# Side-chain substitutions in a minibinder against a cytochrome c oxidase subunit

The target was a subunit of cytochrome c oxidase, the terminal enzyme of the mitochondrial respiratory chain, from a fungus of the Dikarya. Its binding site was largely helical, with some adjoining loop, and the 89-residue minibinder faced it with helices 1 and 3.

Target sequence: MAEQLNLKTVEFDSRFPNQNQTRHCWQSYVDYFRCVNSKGEEFEPCKQFYKAYHTLCPNEWLEKWDEQRESGAFPAKLDA

Starting binder sequence: SLLEMKLEEAYELAVEIKNNVEKLQKMVREGDIDIKKASKILISIKKDLDRMGYLLKTNNFAKIDANAYTSIFNFYKSQYDQLFRIFFQ

Computed backbone of the complex, before any changes:
């Protein structure tokens, strides 16, 4: 339960009642930035994670998460 | 390659569907209901879902890609059905 507290907080949105797709959105976002931080933005296999999160995540969540990453407040570790 | 172009088309359809679903969800959330506008957006989503389904059915995408885009298709088909019921039930 504690391990999923951030996911439940992020997932609490009446627009997305399907928790599997919300988790997939989150994991793809995190995997993309972990991938590019480790391998660089030009590493082609990272693009599948970008496409997954860009197609699945609500735009409002992406704007918030992007701001959090830029300010150092993102709630997950993105280091490779 | 032709297969890579079809996969890119599926991606672009999914993004367009997402953006149109969000327009309808905003309309519902804010209570500013415009049935004519909602109907046009629903038609656009349905057309894109039909095209995406066709691409998935008629192309031999790699298993990882086929699974990913089938999952995306099913998710937005479910969202479409829910929104359709909100506006027209």

All structures and changes in binding were computed, not measured in the lab. Each trial made one or two substitutions in the binder and was compared with the best design so far, initially the starting design.

## Trial 1: Y11A

Y11A shortened a helix 1 tyrosine that rested against target K51 and T55 and hydrogen-bonded to H54. The variant's predicted bond with the target was far weaker than the starting design's. No reliable binding arrangement emerged, so new contacts could not be assigned. Alanine was probably too small to cover the surface beneath the ring.

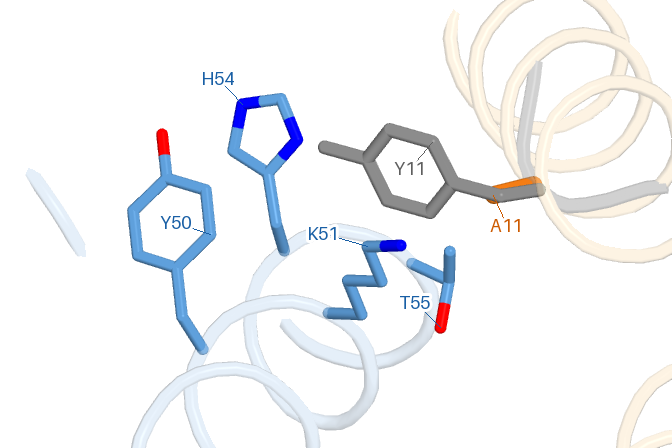
Y11A beside target Y50, K51, H54 and T55, with the old side chain in gray, the new one in orange and target residues in blue. Each close-up shows one of several predicted models, with close polar atoms joined by dashes; the discussion ignores those that don't recur across predictions.

## Trial 2: E8W and K18L

E8W replaced a glutamate salt-bridged to target K51. K18L, also on helix 1, replaced a lysine that lay against target T55 and hydrogen-bonded to N59 and the backbone of H54 and C57. Following these substitutions, predicted binding was greatly reduced, and the binder could not be placed with confidence. Lost polar interactions or added bulk could have been responsible, at either position.

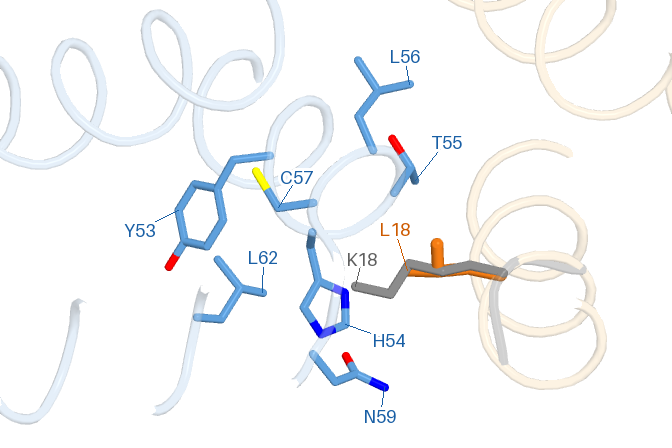
K18L with target H54, T55, C57 and N59.

## Trial 3: F75K

F75K put lysine in place of a helix 3 phenylalanine that packed against target F16 and Q21. Modelled recognition of the target was much poorer, with no dependable pose. A flexible, charged side chain was presumably ill suited to the space that a nonpolar ring had filled.

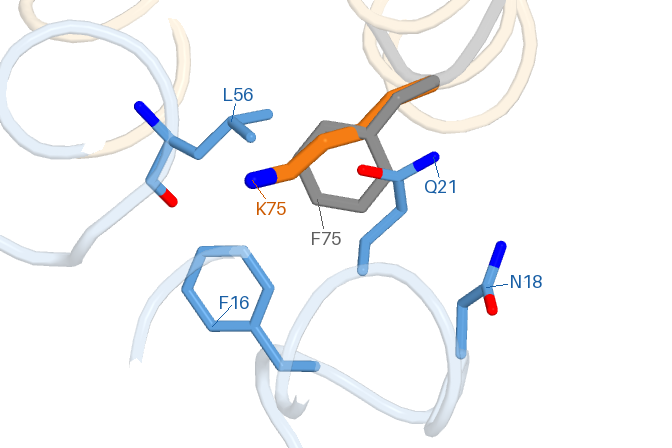
F75K among target F16, N18, Q21 and L56.

## Trial 4: E22R

E22R reversed the charge of a helix 1 residue that lay against target P58 and N59, hydrogen-bonding to the side chain and backbone of N59. The variant was predicted to hold the target far more weakly than the starting design, and its position was uncertain. Glutamate can accept a hydrogen bond from a backbone amide, whereas the arginine side chain is a donor, which may explain the loss.

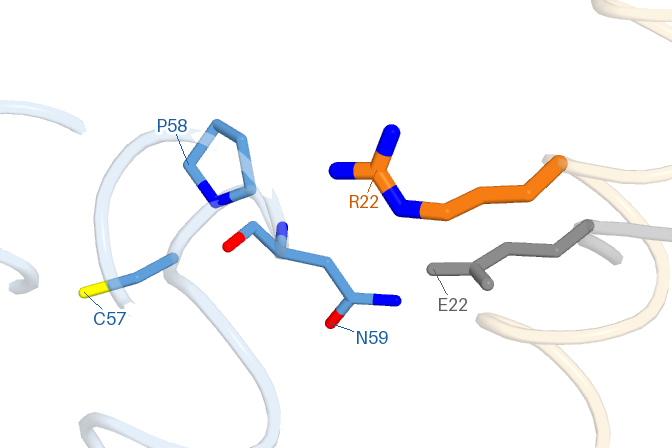
E22R next to target C57, P58 and N59.

## Trial 5: A14Y and S71N

A14Y enlarged a helix 1 alanine that sat against target T55, while S71N changed a helix 3 serine that only grazed target Q21. Computed binding was sharply reduced, and no credible complex formed. A tyrosine ring may have been too large for the space beside T55, although an effect of S71N could not be excluded.

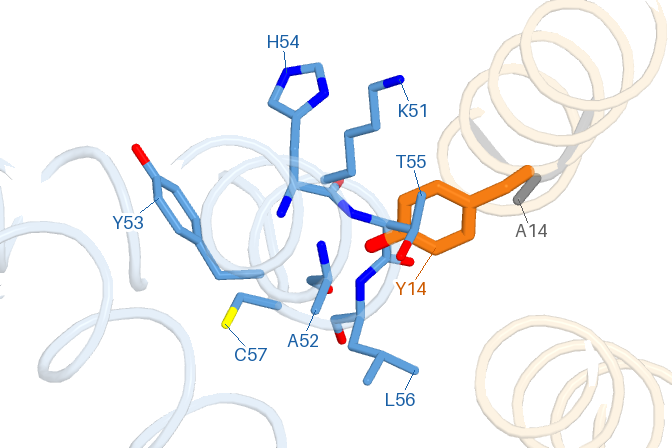
A14Y facing the target stretch from K51 to C57.

## Trial 6: Y11S and F75S

Y11S removed the ring contacting target K51, H54 and T55, and F75S removed the one contacting target F16 and Q21. In this variant, predicted recognition was far poorer, leaving no trustworthy pose. Small, polar serines probably could not replace the lost packing, in keeping with the single substitutions at these positions.

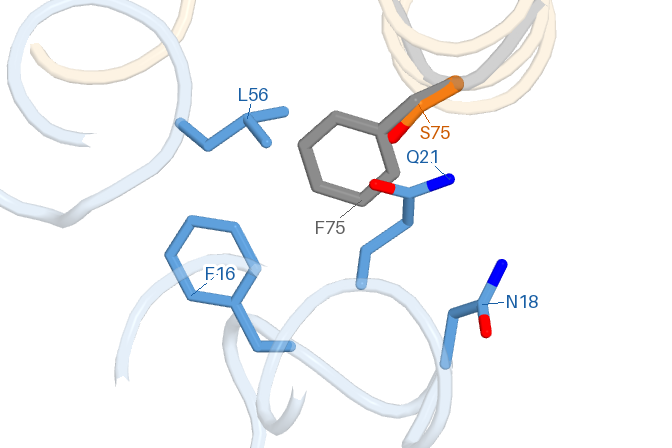
F75S with target F16, N18, Q21 and L56.

## Trial 7: V15I

V15I slightly extended a helix 1 valine that touched target H54. The variant's modelled bond with the target was stronger than the starting design's. The isoleucine reached target T55 as well as H54, although binder Y11 lost its hydrogen bond to H54. Fuller nonpolar packing apparently outweighed that loss, and V15I was carried forward.

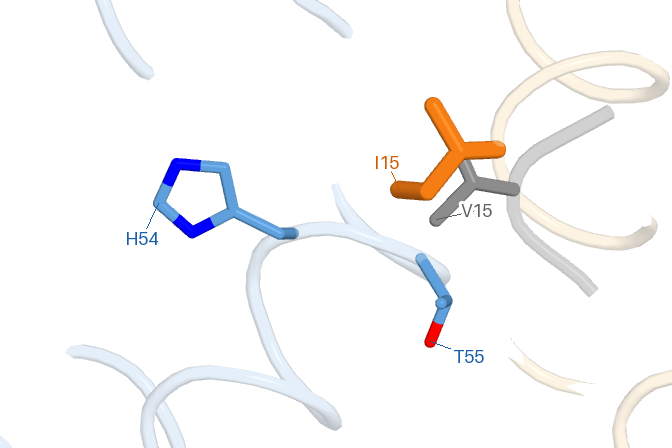
V15I against target H54 and T55.

## Trial 8: Y69E and S71H

On helix 3, Y69E replaced a tyrosine that brushed target K51, and S71H replaced a serine that now hydrogen-bonded to target Q21. Following these substitutions, predicted binding was reduced relative to the V15I design.

The glutamate made no lasting contact, while the histidine hydrogen-bonded to target Q21 and H24 and packed against H24. Binder Y11, I72 and F75 also gained contacts, but the salt bridges from binder E8 to target K51 and from binder R29 to target E60 disappeared. These losses may have outweighed the gains, though neither substitution could be singled out.

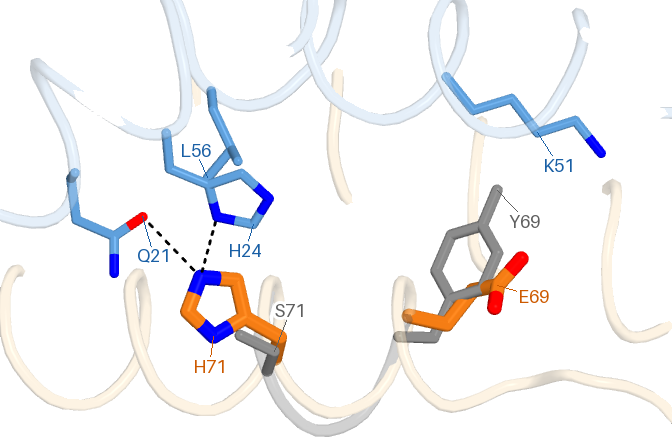
S71H and Y69E with target Q21, H24, K51 and L56.

## Trial 9: K18G

K18G removed the side chain that touched target T55 and hydrogen-bonded to N59 and the backbone of H54 and C57. Predicted recognition was essentially intact. The binder adopted a different pose, however, with the glycine just reaching target Q48. The result therefore did not show that lysine was dispensable in the original arrangement, and the V15I design remained the best so far.

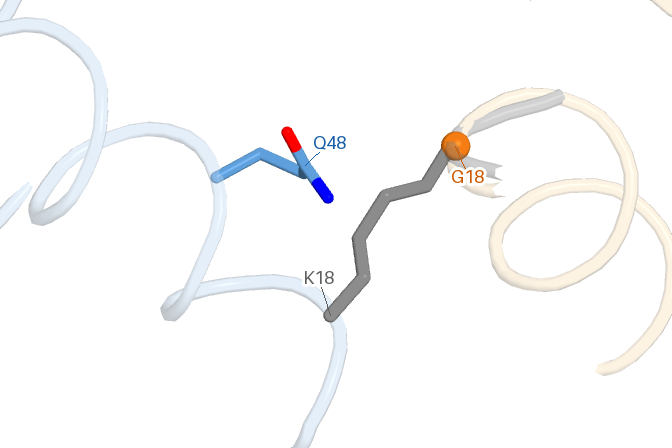
K18G near target Q48.

## Trial 10: Y76R

Y76R replaced a helix 3 tyrosine that hydrogen-bonded to the backbone of target T55. In this variant, the computed bond with the target was stronger than in the best design so far. Arginine kept the backbone hydrogen bond, and packing against target L56 passed from binder I72 to F75. A charged donor may suit a carbonyl near the end of a helix better than a hydroxyl does. Y76R was retained alongside V15I.

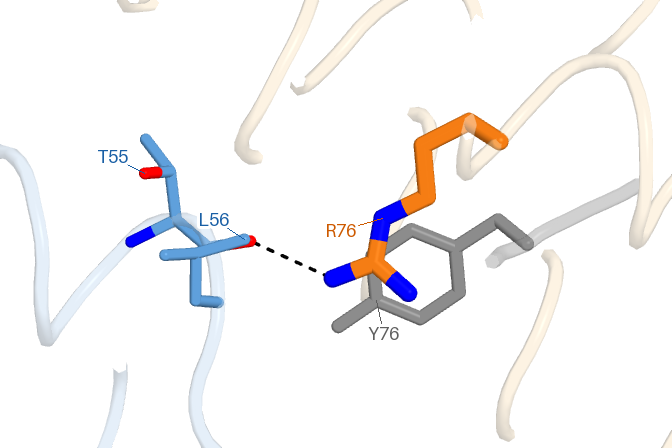
Y76R beside target T55 and L56.

## Trial 11: F75G

F75G deleted a ring that by now lay against target N18, Q21 and L56. Following this substitution, modelled binding was reduced. Glycine made no persistent contact and the binder shifted, suggesting that the ring had helped to seat helix 3.

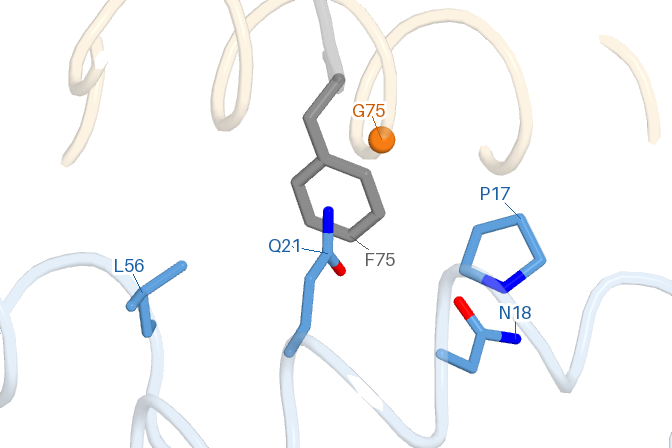
F75G with target P17, N18, Q21 and L56.

## Trial 12: F75R and R76I

F75R replaced the same ring against target N18, Q21 and L56, while R76I replaced the arginine bonded to the backbone of target T55. Recognition was predicted to be much poorer. In a shifted pose, binder R75 touched target F12 and hydrogen-bonded to the backbone of L56, but binder I76 found no steady partner. The nonpolar and hydrogen-bonding roles of these neighbours were apparently not interchangeable.

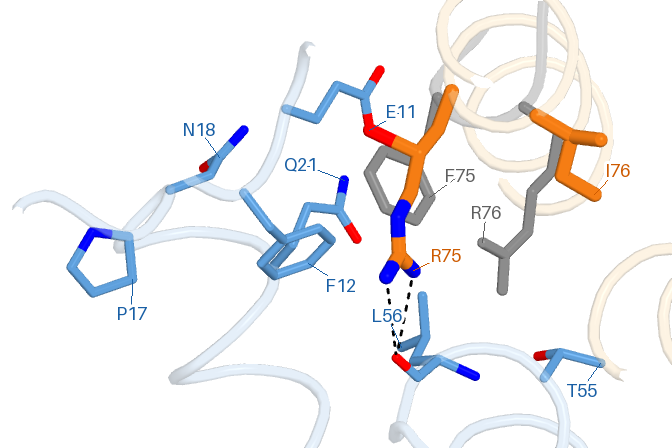
F75R and R76I with target F12, N18, Q21, T55 and L56.

## Trial 13: S78R

S78R lengthened a helix 3 residue that had no consistent contact with the target. The variant's predicted bond was about as strong as that of the best design so far. The pose shifted and the arginine skimmed target F12 and N18, probably too lightly to matter. The substitution was not kept.

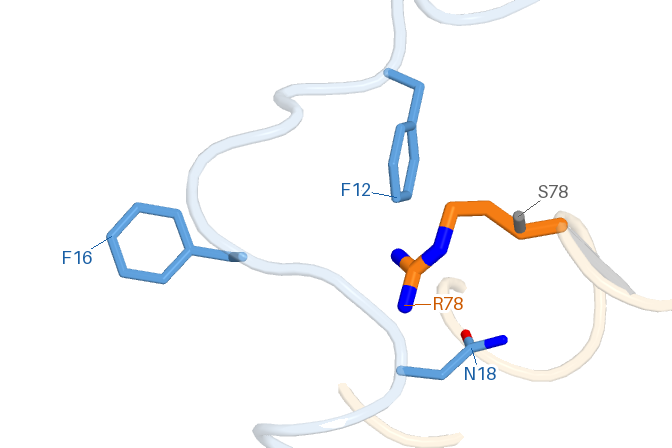
S78R near target F12, F16 and N18.

## Trial 14: Y11Q and N19L

On helix 1, Y11Q replaced the ring lying against target K51 and T55, and N19L replaced an asparagine hydrogen-bonded to target N59. Following these substitutions, computed binding fell steeply, and no pose could be trusted. Glutamine lacks a broad aromatic face and the leucine side chain cannot hydrogen-bond, so either change could have contributed.

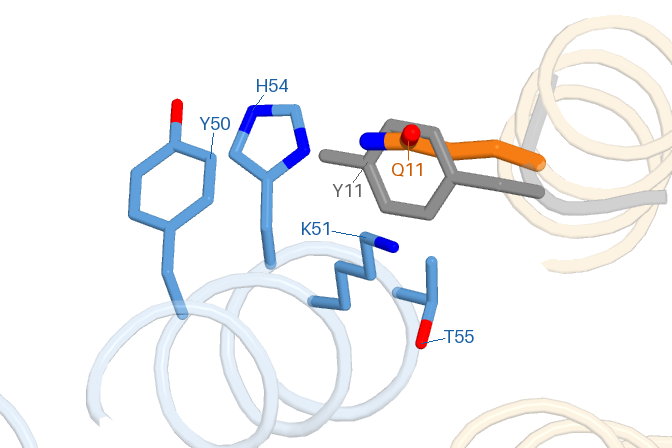
Y11Q with target Y50, K51, H54 and T55.

## Trial 15: K18Y

K18Y exchanged the lysine bonded to target N59 and the backbone of H54 and C57 for tyrosine. Modelled recognition was far poorer, and the binder's placement was unresolved. A rigid ring probably could not fit where the slender lysine reached the backbone carbonyls. Together with the leucine and glycine variants, this suggested that ill-fitting bulk was harder to accommodate than no side chain, which had allowed another pose.

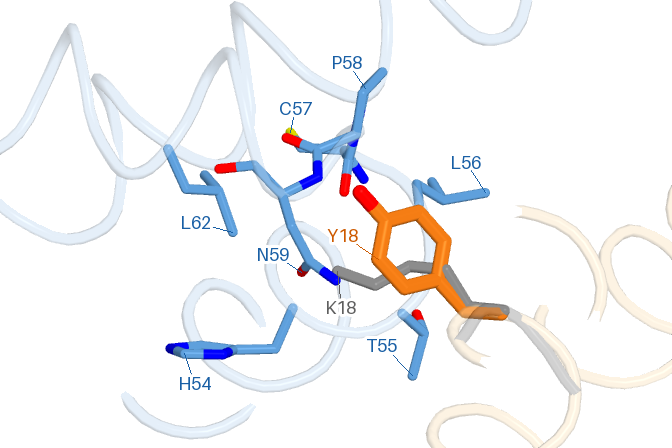
K18Y beside target H54, T55, C57 and N59.

## Trial 16: F75L and Q82E

F75L replaced the ring against target N18, Q21 and L56, and Q82E altered a helix 3 glutamine with no stable target contact. The variant was expected to bind about as strongly as the best design so far, and was not carried forward.

Leucine kept only the contact with target Q21, the glutamate grazed target N6 and L7, and binder I72 gained packing against target T55 and L56. A sizeable nonpolar residue thus seemed adequate at position 75, although Q82E might have offset some loss.

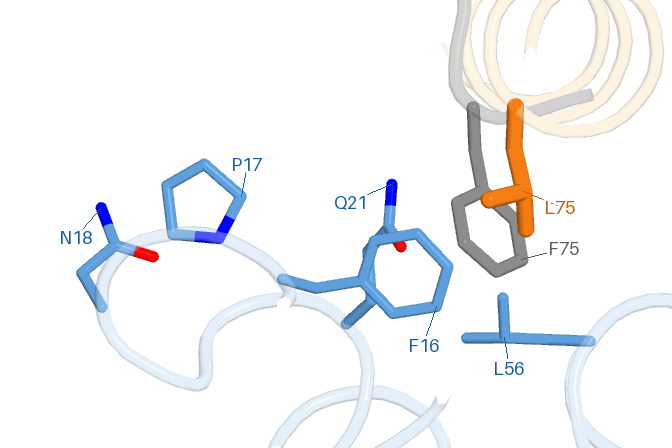
F75L among target F16, P17, N18, Q21 and L56.

## Trial 17: Y11W

Y11W enlarged the ring resting on target K51 and T55. Following this substitution, predicted binding was reduced. Tryptophan retained target K51 but not T55, and the pose shifted, with binder I72 picking up T55 and binder E8 losing its salt bridge to K51. The position appeared to depend on the shape of tyrosine as well as its aromatic character.

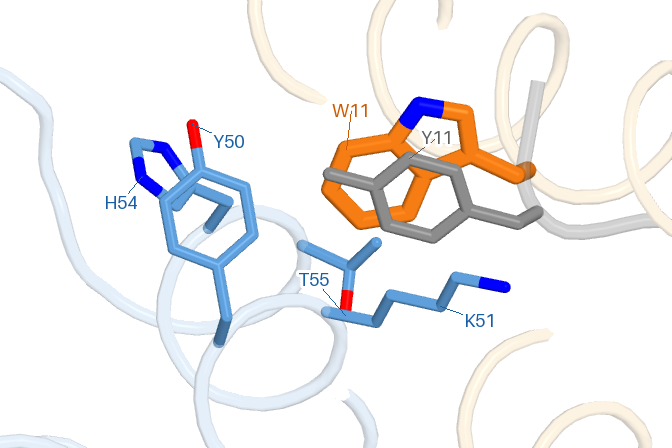
Y11W against target Y50, K51, H54 and T55.

## Trial 18: A68L and S71T

On helix 3, A68L extended an alanine with no regular target contact, and S71T added a methyl group to a serine that lightly touched target Q21. In this variant, predicted recognition was better, and both substitutions were kept.

The leucine packed against target A52, while the threonine only brushed target Q21 and H24. As the pose shifted, binder I72 settled against target T55 and L56, and the salt bridge from binder E8 to target K51 was lost. Broader nonpolar packing was a plausible cause of the gain, but neither substitution was tested alone.

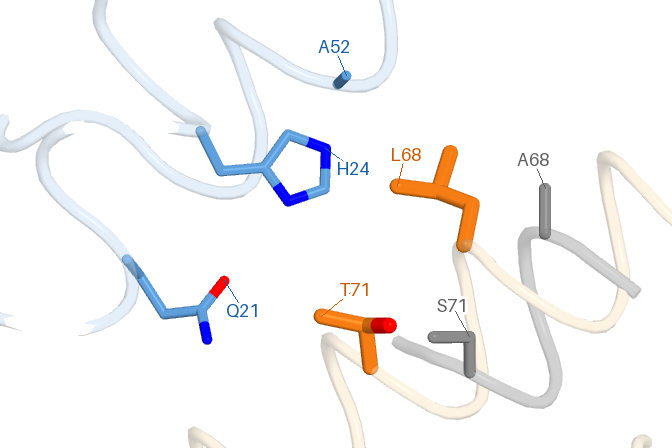
S71T and A68L with target Q21, H24 and A52.

## V15I, A68L, S71T and Y76R together

The best design overall carried V15I, A68L, S71T and Y76R. Its interface was modelled with confidence, and its predicted binding was far better than that of the starting design.

Final binder sequence: SLLEMKLEEAYELAIEIKNNVEKLQKMVREGDIDIKKASKILISIKKDLDRMGYLLKTNNFAKIDANLYTTIFNFRKSQYDQLFRIFFQ

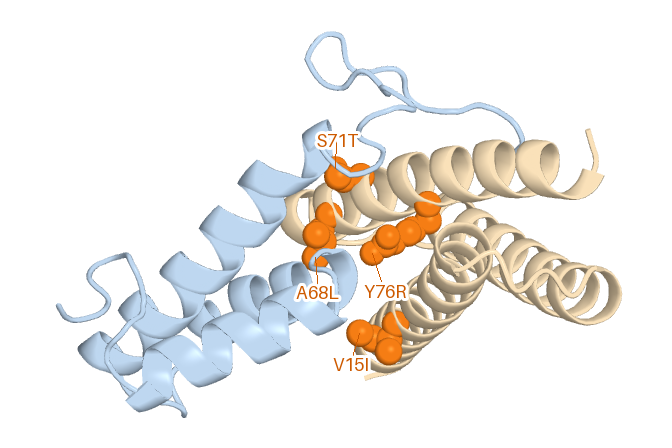
The whole final complex, with the target in pale blue, the binder in pale orange and the side chains that differ from the start as orange spheres.

The predictions favored close packing around target T55. On binder helix 1, this meant tyrosine at position 11, isoleucine at 15 and probably a small residue at 14. Further along, binder K18 donated hydrogen bonds to the target backbone at H54 and C57, and joined binder N19 and E22 in engaging target N59.

On binder helix 3, the favored arrangement placed L68 against target A52, I72 against target T55 and L56, and a large nonpolar residue at position 75 against target Q21. Arginine was preferred to tyrosine at position 76 as a donor to the backbone of target T55. Threonine at position 71 accompanied L68, with no separate benefit established, and the salt bridge from binder E8 was not required.

The changes to avoid, according to the predictions, were shrinking or enlarging binder Y11, placing bulky hydrophobic residues at 18 and probably 14, reversing the charge at 22, and making 75 very small or positively charged. Glancing contacts at the rim brought no clear gain. The designs predicted to bind best extended nonpolar packing while preserving the hydrogen bonds to the target's backbone and N59.